Researcher: The target is a pentapeptide repeat-containing protein from Paenibacillus, possibly a single domain of it.

Target sequence: MYFSEIDLSGIDLSNKDLTSAILPEVIFRGANLQNVSFNYSNLASCDFFMANLENAQLVKAIADYADFENARMQNSNLFRTTFIESNLTNADLTRANLEKALFSEANLENAILINVNITNASISKCRVKGINLQGALGIESIQADWIDIGKKGDPKRLVGKDVLNWLVENAYRL

Starting minibinder: QLSEEERRRRLNEVFQILKSLLKKESSEEDEKRIDEVAEVYAKVQKGEEDVEAAERAAREAEEAMQ

Backbone model:
């Protein structure tokens, strides 16, 4: 491969308005994207490894197949964002708005979802080992055919009532 | 020579061009042009390049992609 991807690693685009941008397959490794607007943007297959997306706006963005491993996404607005088959391993989503977000087949292992609003989101077929849902709102409205609470290579699927029971236990830790 | 305010204003105009280029469907050649603008933009932010260089890069990319 020679180059077929825009490389914006380490760029500072904090506070910039990138609403409706067409940015598939862009590399944002370690970028400063604090307070950026990506509302309605195409971010499919982007690389956000260790990017700072604190307070970012991604309303109705498409982030399918994107890599958010170790990204800082605290207080972000992810309303109706899609994350199909995305990697959110170790992402920090503390206080994010995930209402109606679509995480089908995403990797949420060790993701921090403390105090998120996850009302009506879908996490069907997600890997969720180590996920932290403490204080999350909207847990009982989550849609999921099944979730995988096992580690990679050793799946442990939960189906039916077991999904909601496990999520509620994780979120409410009474 | 340039005031800090004028330098920032001109760099923000370069950003607006970069933003407009990022809203377009891009060919592989266009992506390389965008990379060059983004690289110079980042260098100007770090004090490693003059704003005129970023303006030139942005104008060249904008013209080539029209």
């Amino acid at each position: 491969m020679y180059f077929s991807e825009i490389d914006l690693s380490g760029i500072d685009l904090s506070n910039k308005d990138l609403t409706s941008a067409i940015l598939p397959e862009v590399i944002f490794r370690g970028a400063n994207l604090q307070n950026v607007s990506f509302n309605y943007s195409n971010l499919a297959s982007c690389d956000f490894f260790m990017a700072n997306l604190e307070n970012a706006q991604l309303v109705k963005a498409i982030a399918d197949y994107a890599d958010f491993e170790n990204a800082r996404m605290q207080n972000s607005n992810l309303f109706r964002t899609t994350f199909i088959e995305s990697n959110l391993t170790n992402a920090d989503l503390t206080r994010a708005n995930l209402e109606k977000a679509l995480f089908s087949e995403a990797n949420l292992e060790n993701a921090i979802l403390i105090n998120v609003n996850i009302t009506n989101a879908s996490i069907s077929k997600c890997r969720v080992k180590g996920i932290n849902l403490q204080g999350a709102l909207g847990i009982e409205s989550i849609q999921a055919d099944w979730i995988d609470i096992g580690k990679k290579g050793d799946p442990k699927r939960l189906v039916g009532k077991d999904v909601l029971n496990w999520l509620v236990e994780n979120a409410y830790r009474l | 020579q340039l005031s800090e305010e004028e330098r920032r204003r001109r760099l923000n105009e370069v950003f607006q061009i970069l933003k407009s280029l990022l809203k377009k469907e891009s060919s592989e050649e266009d992506e390389k042009r965008i990379d060059e603008v983004a690289e110079v933009y980042a260098k100007v932010q770090k004090g490693e390049e003059d704003v005129e260089a970023a303006e030139r890069a942005a104008r060249e990319a904008e013209e080539a992609m029209q």

Modeller: Every structure here, and every gain, loss or lack of change, is computed rather than measured.

Researcher: What do K23I in the binder's first helix and Q45K in its second do?

Modeller: The starting design, our reference, has no reliable placement on the target, so neither original residue has known partners. The variant ranks lower. It also lacks a dependable position, leaving no contacts to explain why.

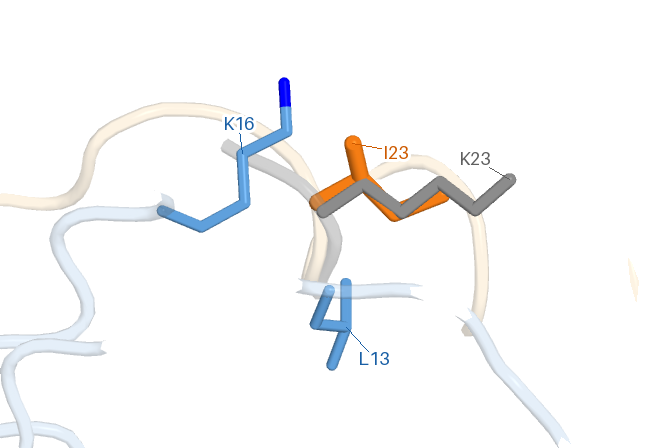
K23I near target Leu13 and Lys16, with the old binder overlaid on the new pose; old side chains are gray, new ones orange and target residues blue. The close-ups each come from a single predicted structure, whose polar contacts are dashed; the description keeps to bonds found in a majority of the models.

Researcher: And K19A with L22Q, both in helix 1?

Modeller: Neither Lys19 nor Leu22 has assignable contacts. This design is a poorer predicted binder, and its placement stays uncertain. Glutamine removes a hydrophobic side chain, but either substitution could be responsible.

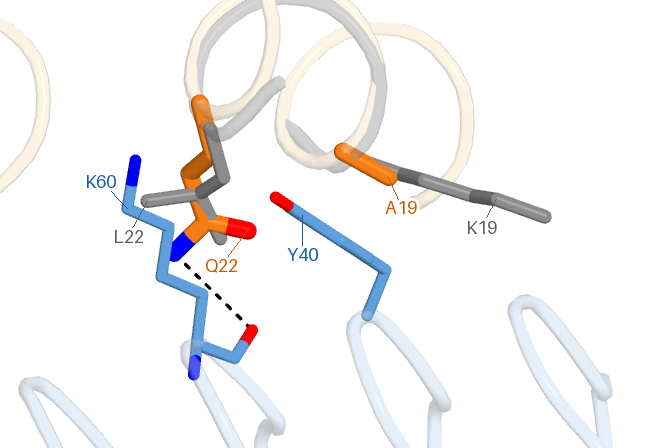
L22Q and K19A near target Tyr40 and Lys60, with the old binder overlaid on the new pose.

Researcher: What about F15H in helix 1 and K32R in helix 2?

Modeller: What Phe15 and Lys32 touch is unresolved. The pair is predicted to diminish binding. Histidine offers a more polar ring and arginine keeps the charge, but no trustworthy interface emerges to interpret.

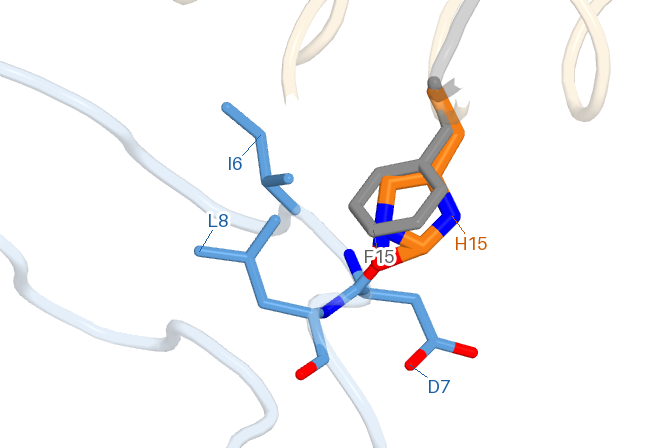
F15H near target Ile6, Asp7 and Leu8, with the old binder overlaid on the new pose.

Researcher: Suppose we combine K19P, the loop substitution E25A, and K32A?

Modeller: These three charged residues have no established partners. The design ranks lower, again without a settled position. Proline may disturb helix 1, since it cannot donate a backbone hydrogen bond.

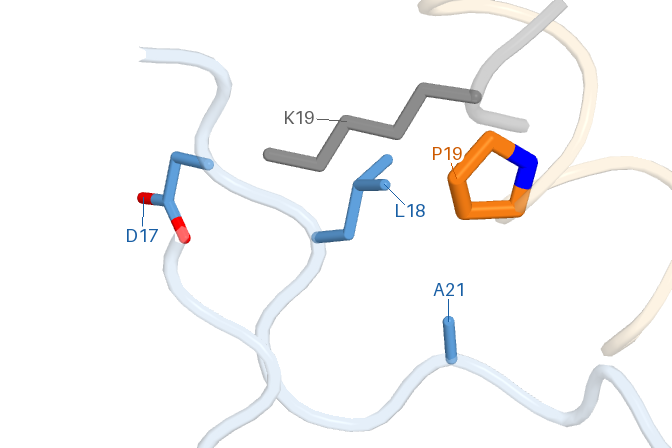
K19P with target Asp17, Leu18 and Ala21.

Researcher: How do F15Q and Q45H fare?

Modeller: The partners of Phe15 and Gln45 are unknown in the reference. The result is a poorer predicted binder. It loses a hydrophobic ring, but its docking is too uncertain to supply an explanation.

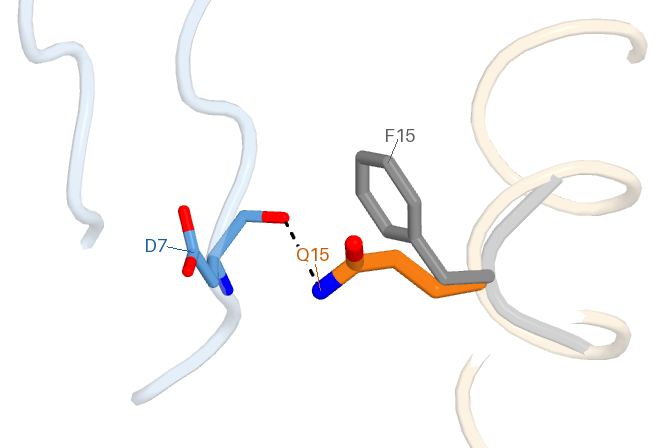
F15Q near target Asp7, with the old binder overlaid on the new pose.

Researcher: What happens with N12D and K19A in helix 1?

Modeller: Asn12 and Lys19 start without defined contacts. Together the substitutions are predicted to boost binding greatly, and this becomes the reference. A credible complex appears: binder Asp12 forms a salt bridge with target Lys16, while Ala19 grazes target Asp17 and Leu18. Charge pairing and reduced crowding may both help, though neither is isolated.

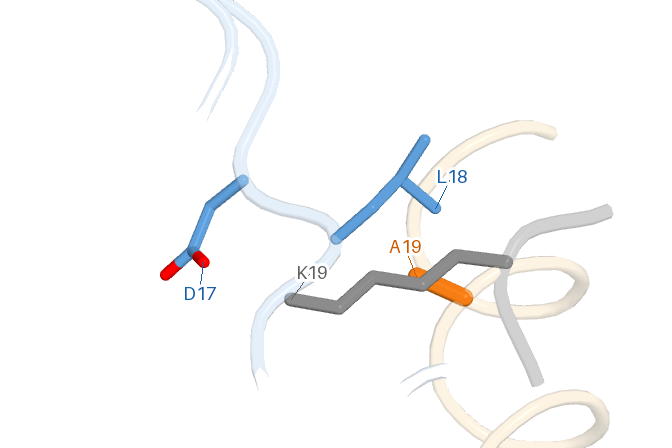
K19A with target Asp17 and Leu18.

Researcher: How about F15W, with E28Y in helix 2?

Modeller: Phe15 rests against target Leu13, Lys16 and Leu18, and Glu28 brushes target Met1. This design ranks far lower. Trp15 keeps the same partners and Tyr28 meets target Tyr2, but binder Leu22 loses target Ala21. The bulkier rings may disturb the neighbouring fit.

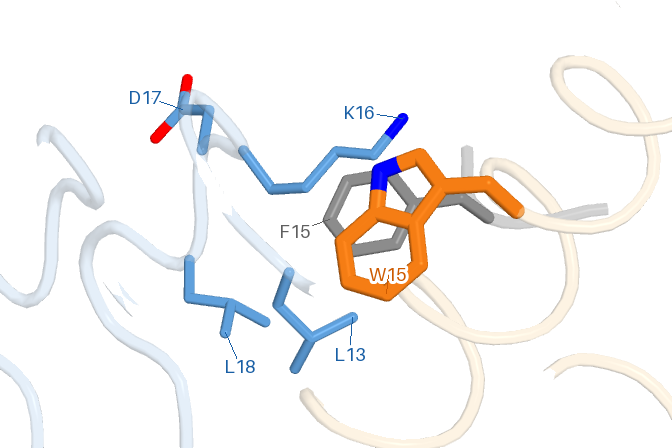
F15W with target Leu13, Lys16, Asp17 and Leu18.

Researcher: What do E39D and A42Q do in helix 2?

Modeller: Glu39 lies against target Ile6, and Ala42 against target Ile11. They give a much poorer predicted binder. The shorter Asp39 has no lasting contact, while Gln42 keeps Ile11 and hydrogen-bonds to the backbone of target Ser9. Binder Glu31, Ile34 and Asp35 gain contacts, but Leu22 again leaves target Ala21, suggesting that the helices sit less favorably.

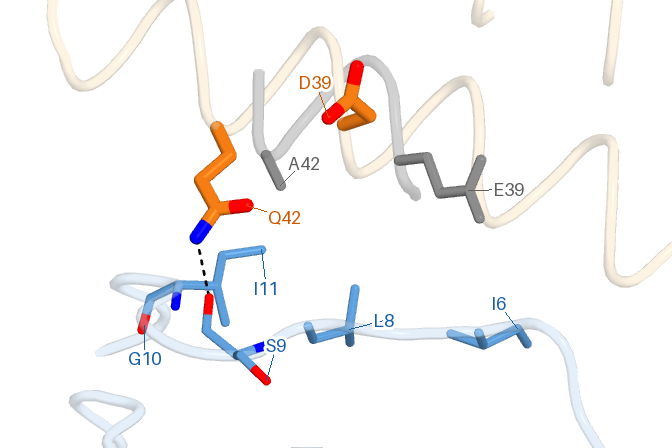
A42Q and E39D with target Ile6, Leu8, Ser9 and Ile11.

Researcher: And K23M with E39V?

Modeller: Lys23 skims target Thr19, Ser20 and Ile22, while Glu39 contacts target Ile6. Predicted binding is sharply diminished, and the binder no longer has a reliable position. Valine's short, branched side chain suits helices poorly, but losing the lysine could matter too.

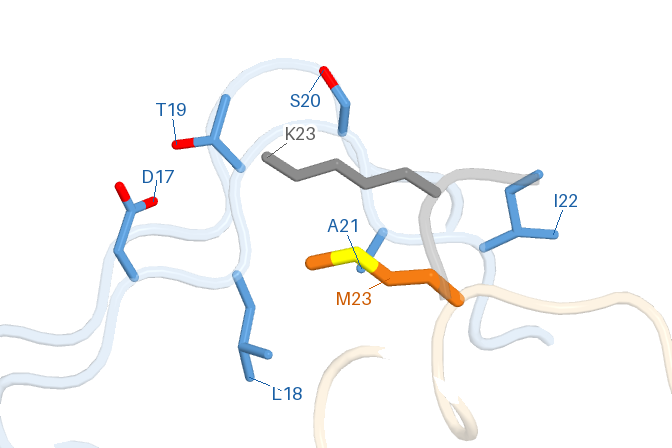
K23M with target Thr19, Ser20 and Ile22.

Researcher: What about D35M and E39M in helix 2?

Modeller: Asp35 and Glu39 both lean on target Ile6. This design ranks higher and takes over as the reference. Both methionines keep that contact. Flexible, nonpolar chains probably suit an isoleucine better than carboxylates, which are costly to shield from water.

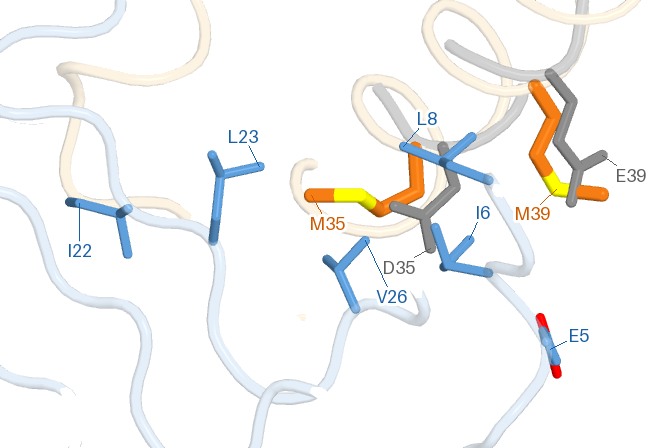
D35M and E39M with target Glu5, Ile6, Leu8 and Leu23.

Researcher: Suppose we add S26A in the loop, A38L in helix 2 and A53V in helix 3?

Modeller: Ala38 touches target Leu8, while Ser26 and Ala53 have no persistent target contact. The combination is a better predicted binder and becomes the reference. Leu38 now sits against target Phe3, as do binder Leu22 and Ile34. That hydrophobic cluster is a plausible cause, although Ala26 and Val53, still off the interface, could contribute indirectly.

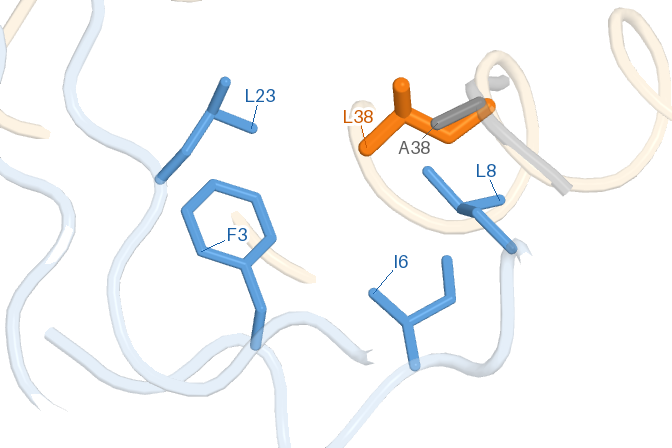
A38L with target Phe3, Ile6, Leu8 and Leu23.

Researcher: How do L22S and the helix 3 substitution R59K fare?

Modeller: Binder Leu22 nestles against target Phe3, Ala21 and Leu23, and its backbone hydrogen-bonds to that of target Ile22. Arg59 has no stable target partner. The design ranks far lower, and its placement becomes uncertain. Small, polar serine probably cannot fill the leucine's hydrophobic site.

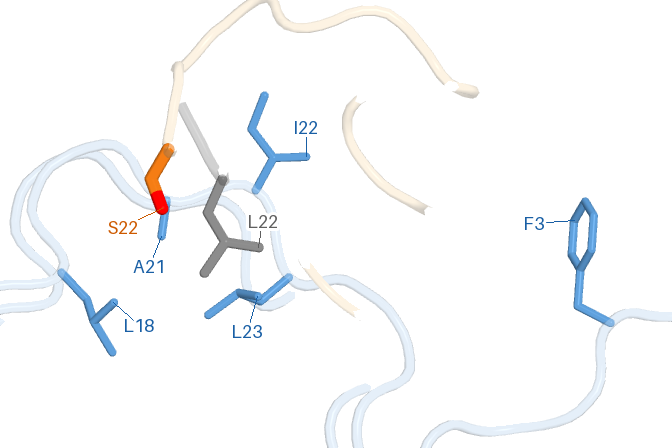
L22S with target Phe3, Ala21, Ile22 and Leu23.

Researcher: What if L22S is paired with K46R in helix 2?

Modeller: Leu22 has those same contacts, and Lys46 just reaches target Ser9. This too is a much poorer predicted binder with no dependable position. Both designs share L22S alongside a charge-preserving swap, which points toward the leucine without strictly isolating it.

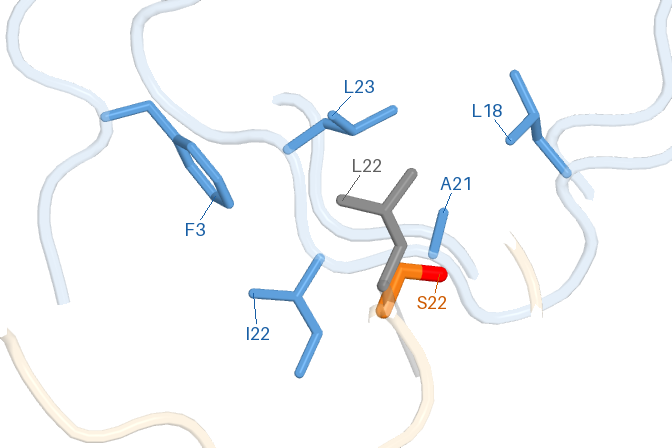
L22S overlaid on the earlier design's pose, with target Phe3, Ala21, Ile22 and Leu23.

Researcher: And A19E, L22M and I34L together?

Modeller: Ala19 lightly touches target Asp17 and Leu18, while Leu22 and Ile34 share target Phe3. The trio is predicted to diminish binding greatly. The binder shifts: Glu19 approaches the like-charged Asp17, Met22 moves to Leu18, and Leu34 loses steady contact. Binder Met35 and Leu38 also leave Phe3. Repulsion and the dismantled cluster may outweigh new contacts with target Ile22 and Leu23.

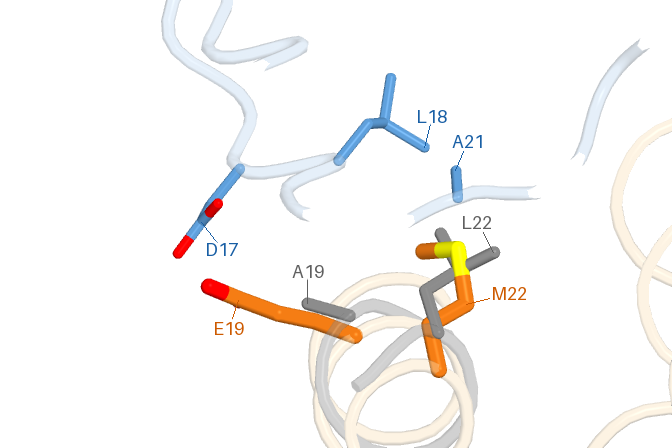
L22M and A19E with target Asp17, Leu18 and Ala21, the old binder overlaid on the new pose.

Researcher: What do F15D and the helix 2 substitution E31L do?

Modeller: Phe15 covers target Leu13, Lys16 and Leu18, and Glu31 lies against target Tyr2. The design ranks much lower and cannot be placed reliably. Aspartate presumably makes a poor replacement for a ring between two leucines, though E31L may share responsibility.

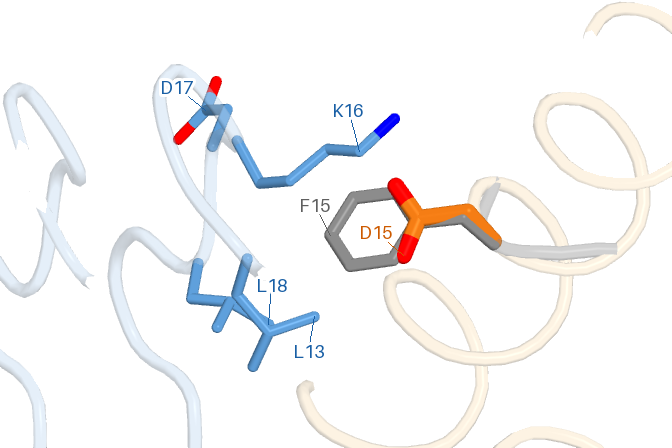
F15D overlaid on the earlier design's pose, with target Leu13, Lys16, Asp17 and Leu18.

Researcher: How about Y41L and A42R in helix 2?

Modeller: Tyr41 rests on target Ile11 and Leu13, and Ala42 grazes target Leu8 and Ile11. Predicted binding falls steeply. Leu41 hardly reaches the tyrosine's partners, while Arg42 presses on Leu8 and Ile11 and hydrogen-bonds to the backbone of target Ser9. Binder Leu22, Met35 and Leu38 all lose target Phe3, so the long arginine may be displacing the helices.

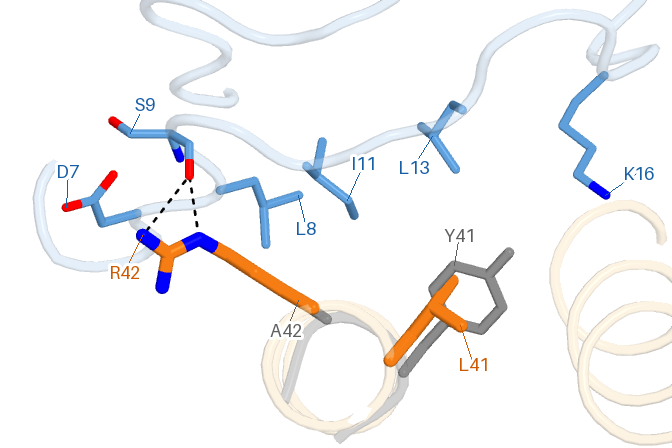
A42R and Y41L with target Leu8, Ser9, Ile11 and Leu13.

Researcher: What happens with L38Y and A42Y?

Modeller: Leu38 contacts target Phe3, and Ala42 sits at the edge of target Leu8 and Ile11. This is a far poorer predicted binder, without a convincing docked position. Two large rings may overcrowd this face of helix 2.

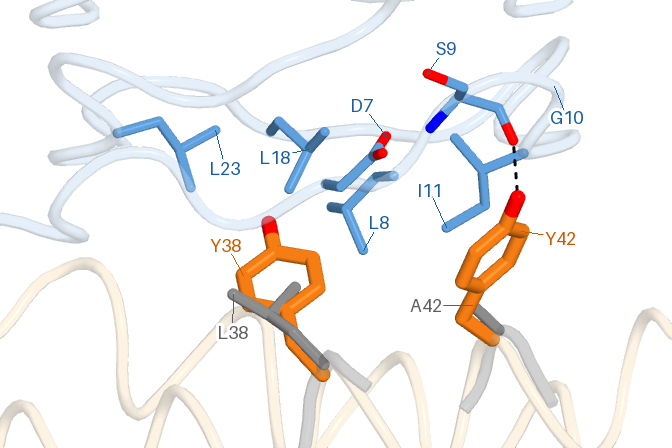
L38Y and A42Y with target Leu8, Ser9, Ile11 and Leu23.

Researcher: And A19V with A42K?

Modeller: Both alanines make only glancing contacts, Ala19 with target Asp17 and Leu18, and Ala42 with target Leu8 and Ile11. The design ranks far lower. Val19 touches much as alanine does, while Lys42 lies against Leu8 and Ile11 and hydrogen-bonds to the backbone at target Asp7 and Ser9. These added contacts do not explain the drop, though either site may lack room.

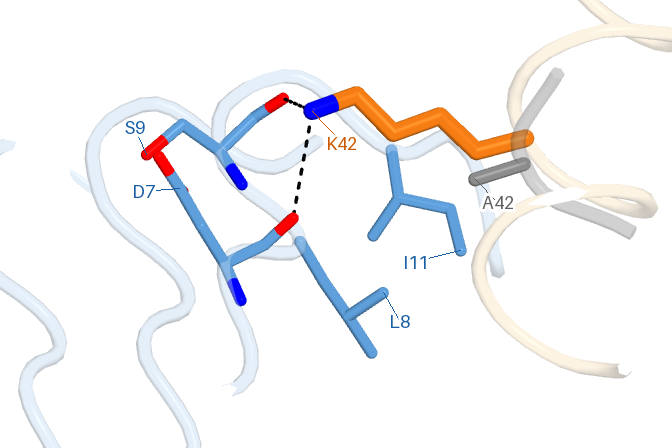
A42K with target Asp7, Leu8, Ser9 and Ile11.

Researcher: What about A26G in the loop with Y41A?

Modeller: Ala26 has no regular target contact, whereas Tyr41 spans target Ile11 and Leu13. The pair is predicted to diminish binding severely, and the placement becomes unreliable. Alanine probably leaves the tyrosine's hydrophobic patch uncovered, and glycine may loosen the loop.

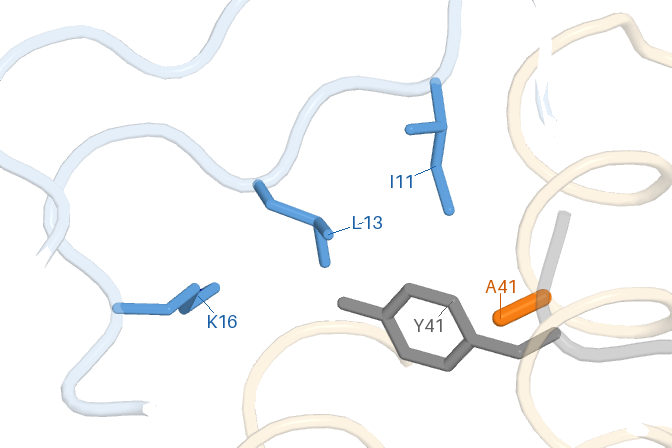
Y41A with target Ile11, Leu13 and Lys16.

Researcher: Which design is best overall?

Modeller: The one carrying N12D, K19A, S26A, D35M, A38L, E39M and A53V. It ranks far higher than the start, and its interface is predicted with confidence.

Final sequence: QLSEEERRRRLDEVFQILASLLKKEASEEDEKRIMEVLMVYAKVQKGEEDVEVAERAAREAEEAMQ

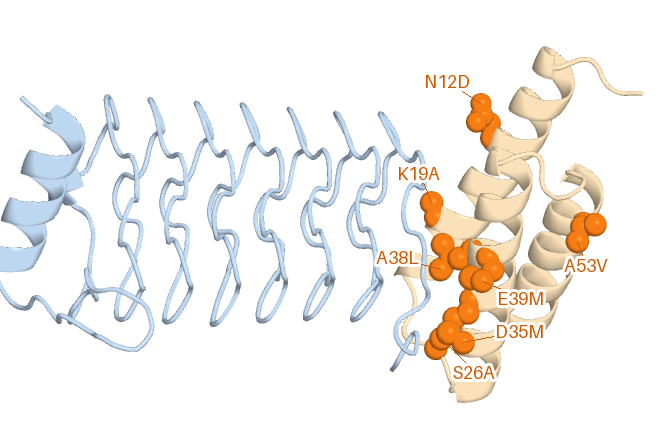
The whole final complex, with the target pale blue, the binder pale orange and side chains that differ from the start as orange spheres.

Researcher: So what does this target want from a binder?

Modeller: The predictions favor hydrophobic coverage of its N-terminal loops by two helices. Binder Leu22, Ile34, Met35 and Leu38 surround target Phe3, with Met35 also reaching target Ile6. Binder Phe15 covers target Leu13, Lys16 and Leu18, and Tyr41 covers target Ile11 and Leu13.

Around that core, they favor an acid at binder position 12 to pair with target Lys16, and a backbone hydrogen bond from Leu22 to target Ile22. Binder Lys23 meets target Ser20, Glu31 meets target Tyr2, and Gln45 hydrogen-bonds to the backbone of target Asp12.

They disfavor polar replacements for Phe15 or Leu22, tryptophan at 15, shrinking Tyr41, and an acid facing target Asp17. Alanine looks preferable at 19 and 42, and larger residues at 42 accompany lower rankings even when they add hydrogen bonds. Because every design combines substitutions, these single-position preferences remain inferences.